# Fitting a helical minibinder to a Paenibacillus cytoskeletal protein

A tryptophan stood out from a short, hydrophobic helix of the target, a polymer-forming cytoskeletal protein from Paenibacillus. Beside that helix lay a greasy loop and a row of strands carrying charged side chains.

Target sequence: MAKSIDRNLNLSGLGTASGGEYRSVNIDGVGKVEGDLSCENFRVNGVATIRGSIRAAHLEVKGKMSAEGGIHAPDIQLDGDVSVYGRMTADEIHVEGLLKLRGDCEAEQFTSRGGFTINGMLNADRIDIQLYGRCRVKEIGGENIEIKKSERSLWSKLFQWLIPVFDPHLTTGLIEGDDIQLEGTKAAIVRGSRIFIGPGCIIDRAEYRTELIVHPDAKVNHRIKG

Starting minibinder, 91 residues: SNDKKDVRIWVNQFRFAKSYLVELGLSKKQQKALIKDYKKRGKERGEETKEEIENSDKSEEEKKELLKGLKIFLKGYKQMLKDLKKAFKKQ

Every structure and every effect on binding described here was computed, not measured.

The tryptophan was target W155. Binder helix 1 ran from it past target Y132 and F159 to the loop bearing I163 and F166, while binder helices 2 and 3 met the target between L154 and P164. In each round, mutations were made in the binder and judged against the parent sequence, meaning the best design up to that point.

## Helix 1 and the target's aromatic residues

Round 1 tested F16N, replacing a ring that lay against target L98, G115 and F166. The variant came out ahead in the prediction and became the parent sequence. N16 kept only the F166 contact, and binder Q13 gained a hydrogen bond to the backbone of target R113. A smaller side chain may have let helix 1 settle more comfortably against the strands.

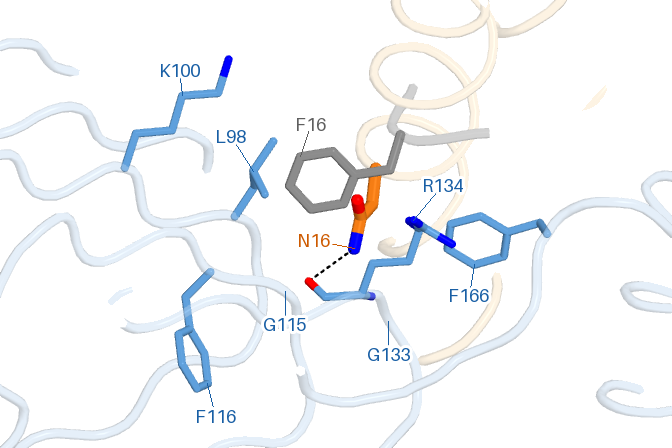
F16N near target L98, G115 and F166, with the old side chain in gray, the new one in orange and target residues in blue. In every panel, a dashed line is a polar contact in that particular model; the text counts only contacts that most of the models share.

Round 2 combined D6N+W10K. D6 had hydrogen-bonded to target Y132 and S153 and touched W155, while W10 nestled among target Y132, W155, S156, F159 and P168. Computed binding went down sharply, and the pair was dropped. K10 touched only W155, which N6 merely grazed. Lysine probably could not fill the aromatic hollow as an indole did, although the lost hydrogen bonds may have shared the blame.

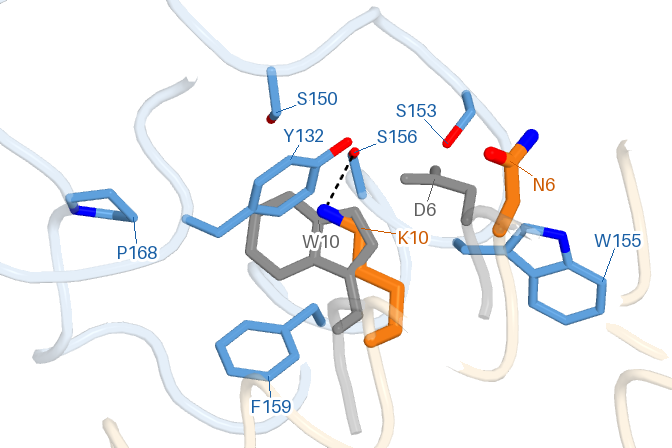
D6N+W10K beside target Y132, S153, W155 and F159.

In round 3, A17R replaced a methyl group resting on target F166. The predicted effect was strongly negative, so alanine stayed. R17 reached target I163 but brought its positive charge near target R134, and binder F14, N16 and Y20 each lost a contact with the loop. Repulsion and crowding were both plausible causes.

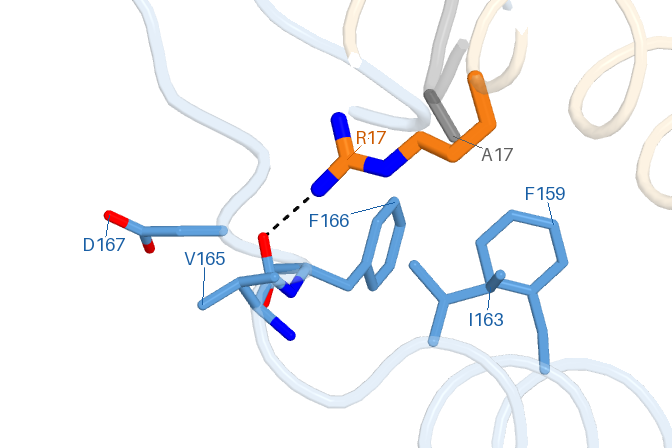
A17R with target F159, I163, V165 and F166.

Round 4 introduced R15S+A17S+R45G. R15 had skimmed target D79, D81, G97 and L98, A17 met target F166, and R45 on helix 2 lay across target W161 and L162. The set was predicted to be helpful and was carried forward. S17 touched both I163 and F166, whereas S15 and G45 made only glancing contacts. Binder K5 gained a salt bridge to target E96, and binder Q13 moved its hydrogen bond to the backbone of target G97. Shedding two long side chains may have improved the seating, but no single mutation could be credited.

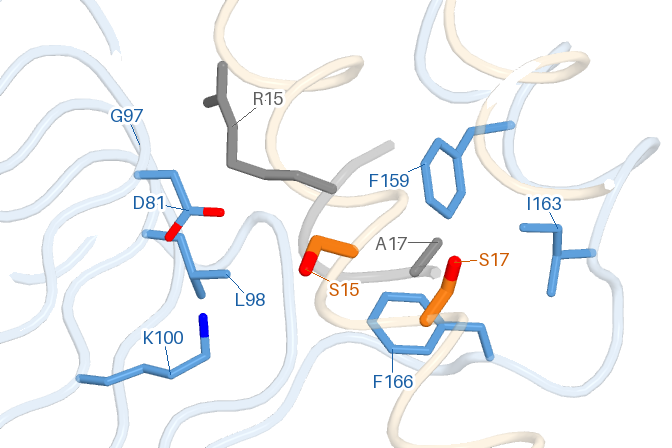
R15S and A17S near target D81, L98, I163 and F166.

## The glycine-lined surface opposite position 13

Round 5 tried Q13T. Besides bonding to the backbone of target G97, the glutamine had touched G114, Y132 and F159. The mutation was predicted to be harmless but offered no clear gain, and the parent sequence stood. T13 lay against target F159 and F166, so nonpolar contact perhaps made up for the missing hydrogen bond.

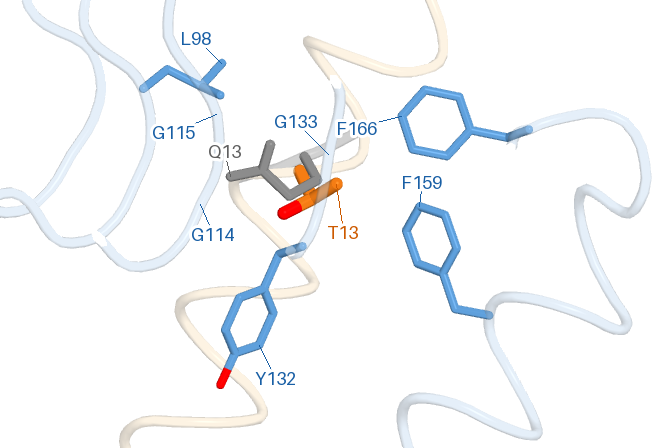
Q13T among target G114, Y132, F159 and F166.

Round 6 changed the same glutamine and a helix 3 glycine that brushed target W155, giving Q13Y+G69V. This variant fell far behind in the prediction and was set aside. Y13 spread over target L98, G114, G115, Y132, G133 and F159 without the G97 hydrogen bond, and V69 pressed on W155. Broader contact need not mean better fit: either added bulk could have strained the interface.

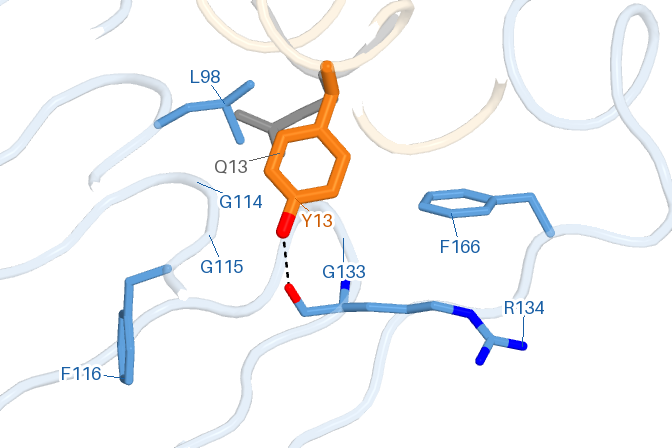
Q13Y with target L98, G114, G115 and G133.

## Around the target's helix and the loop after it

Round 7 made D6F+Y38W+R41Y. D6 had hydrogen-bonded to target Y132 and S153, Y38 rested on target I163 and P164, and R41 bonded to the backbone of target W161 while touching L162 and P164. The combination was expected to reduce affinity greatly and was not kept. The binder could not be placed reliably on the target, leaving no new contacts to interpret. Trading hydrogen-bonding side chains for bulky rings was one possible cause.

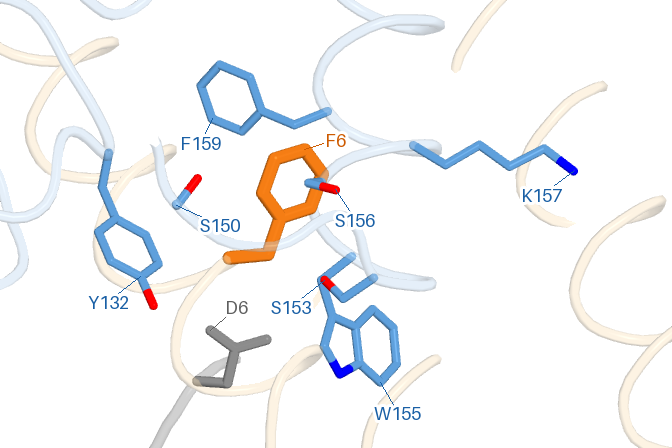
D6F, laid onto the pose of the parent sequence, near target Y132, S153 and W155.

Round 8 brought T49F+E52I+Y77F. T49 had touched target L154 and L158, E52 formed a salt bridge with target K157, and Y77 lay on target L162 and I163. Computed binding went down, leaving the parent sequence unchanged. F49 extended its reach to target K157 and W161, and F77 kept the tyrosine's partners, but I52 hardly met the target. The lost salt bridge may have outweighed the extra packing.

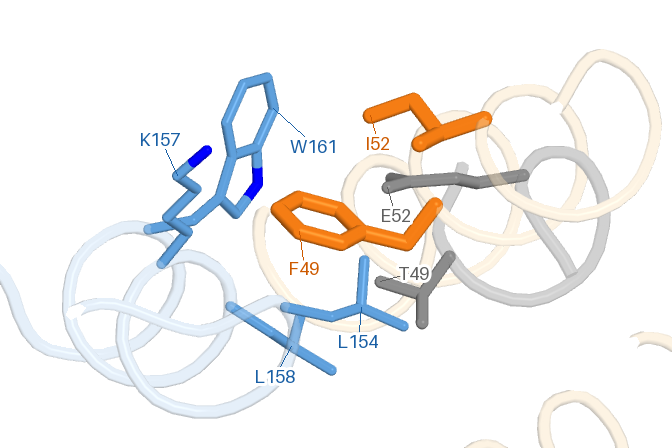
T49F and E52I facing target L154, K157, L158 and W161.

In round 9, F14V replaced a ring seated on target F159 and I163. The predicted effect was negative, and phenylalanine was retained. V14 touched the same pair, but binder N12 and Q13 lost their hold on target G97, and binder N16 left F166. The larger side chain probably helped set the position of helix 1.

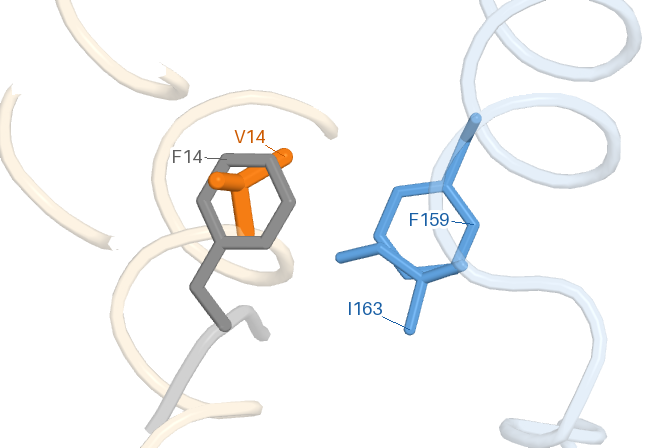
F14V against target F159 and I163.

Round 10 tested T49F+L70Y, where threonine had met target L154 and L158 and leucine had met target W155. The pair was expected to enhance affinity and entered the parent sequence. Both new rings kept those partners, and binder Y77 gained a hydrogen bond to the backbone of target L162. Aromatics may have covered the hydrophobic helix more fully, though their separate contributions were unresolved. The result also suggested that the companions of T49F had been the problem in round 8.

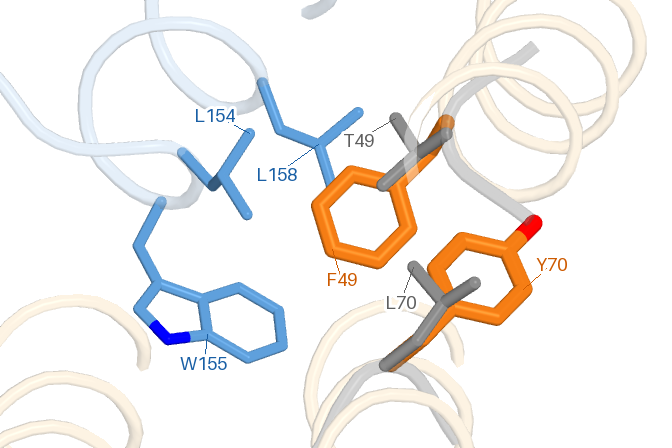
T49F+L70Y around target L154, W155 and L158.

Round 11 turned to D3W+E44M, at acidic residues that only skirted target W155 and W161, respectively. The variant came out behind in the prediction and was discarded. Neither replacement engaged its neighboring tryptophan any more closely, and binder D6 lost its hydrogen bond to target Y132. These positions were probably too peripheral to bury a hydrophobic group.

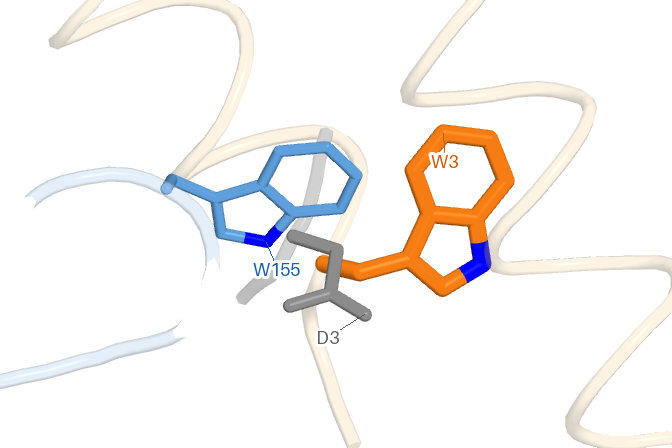
D3W next to target W155.

Round 12 paired R8Q+F73M. R8 had formed a salt bridge with target D79, and F73 had spanned target W155, L158, F159 and L162. Together the mutations were predicted to be harmful, and neither was kept. Q8 found no stable partner, while M73 no longer reached L162. Either the missing charge pair or the reduced coverage could have accounted for the decline.

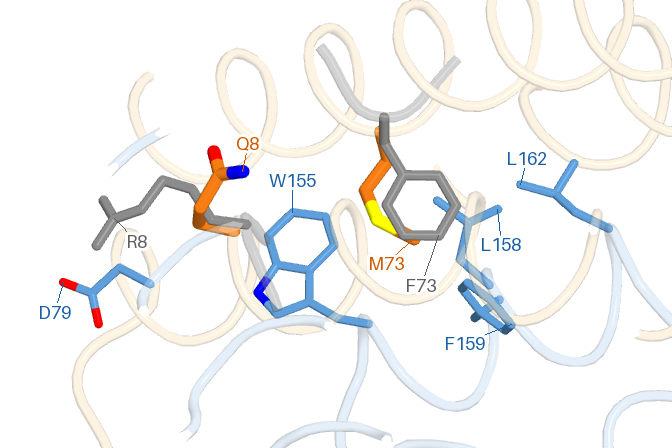
R8Q+F73M with target D79, W155, L158, F159 and L162.

## Along the length of helix 1

Round 13 examined V7I, adding one carbon to a side chain that rested on target W155. Computed binding went down, so valine remained. I7 still touched W155, but nearby polar contacts were reshuffled: binder K5 and D6 lost their links to target E96 and Y132, while binder R8 and N12 gained new ones. The contacts gave no clear explanation.

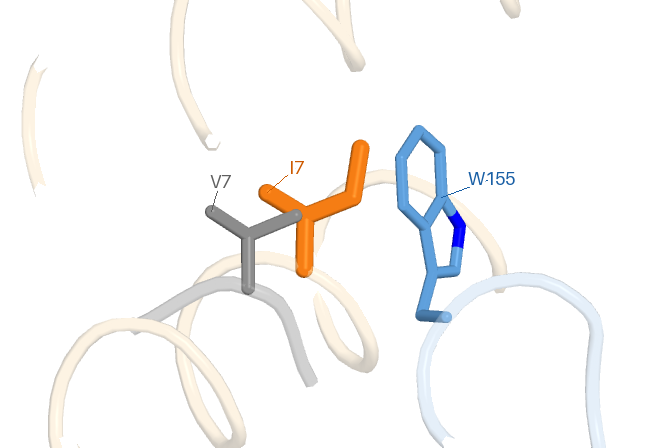
V7I beside target W155.

Round 14 applied F14Y+S17T+E23S. F14 and S17 had shared target F159 and I163, S17 also touched F166, and E23 formed salt bridges with target R134 and R136. The predicted effect was large and negative, and the parent sequence was kept. Y14 held the same partners, T17 retained only I163, and S23 made no lasting contact. Losing the salt bridges was a likely cost, possibly compounded by crowding at positions 14 and 17.

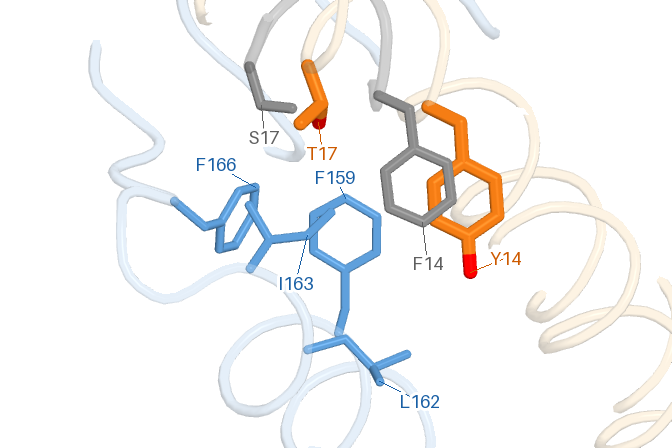
F14Y and S17T near target F159, I163 and F166.

Round 15 tried D6F+W10Y. D6 now had a salt bridge to target R113 and a hydrogen bond to Y132, while W10 lay among target Y132, W155, S156 and F159. The variant was expected to reduce affinity and was not adopted. F6 leaned on target Y132, S153 and W155, and Y10 kept the tryptophan's partners. The new packing may not have repaid the loss of polar bonds and of the larger ring.

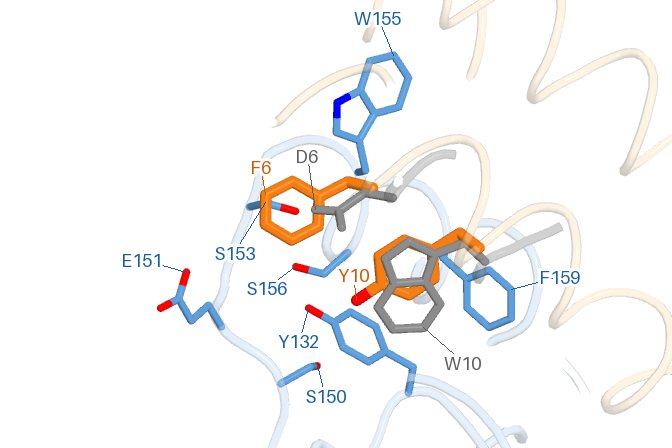
D6F+W10Y among target Y132, S153, W155 and F159.

Round 16 combined D3Y+V7M+S15W. D3 had grazed target W155, V7 rested against it, and S15 lightly touched target D81, L98 and K100. The set came out behind in the prediction and was dropped. Y3 made a backbone hydrogen bond to W155, M7 stayed against that ring, and W15 covered target G80, D81 and L98. However, binder K5 and I9 lost target E96, hinting that the added bulk shifted helix 1 on the strands.

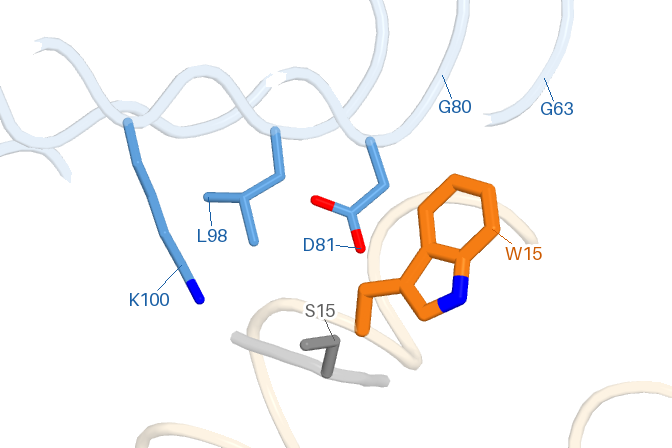
S15W over target G80, D81 and L98.

## The whole interface

The best design was the one from round 10. It carried R15S+F16N+A17S+R45G+T49F+L70Y and came out far ahead of the start in the prediction.

Final sequence: SNDKKDVRIWVNQFSNSKSYLVELGLSKKQQKALIKDYKKRGKEGGEEFKEEIENSDKSEEEKKELLKGYKIFLKGYKQMLKDLKKAFKKQ

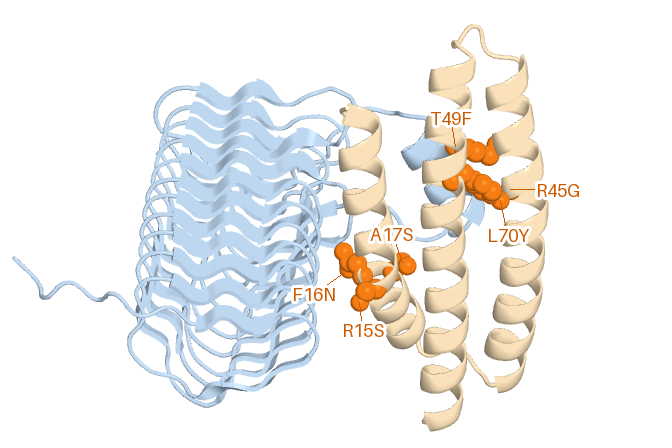
The final complex, with the target in pale blue, the binder in pale orange and side chains that differ from the start as orange spheres.

The predictions favored a binder that wrapped the target's hydrophobic helix and loop in aromatic side chains. Binder W10, Y70 and F73 surrounded target W155 along with the smaller V7. Binder F49 covered target L154 and L158, and binder F14, Y38 and Y77 met target I163. Single mutations supported valine at position 7 and phenylalanine at 14, whereas evidence for the others came from combinations.

In the middle of helix 1, the predictions favored modest, polar side chains: asparagine at 16, glutamine or threonine at 13, and, as part of a set, serine at 15 and 17. At the edges they favored keeping complementary charges, with binder K5 and R8 opposite target E96 and D79, binder D6 opposite target R113, and binder E23 opposite target R134 and R136.

The changes to avoid, by the same predictions, were a large positive residue at position 17 and combinations that removed salt bridges, replaced binder W10, or put bulky rings at positions 3, 6, 13 or 15. Aromatic bulk fared best where the target offered a hydrophobic surface to receive it.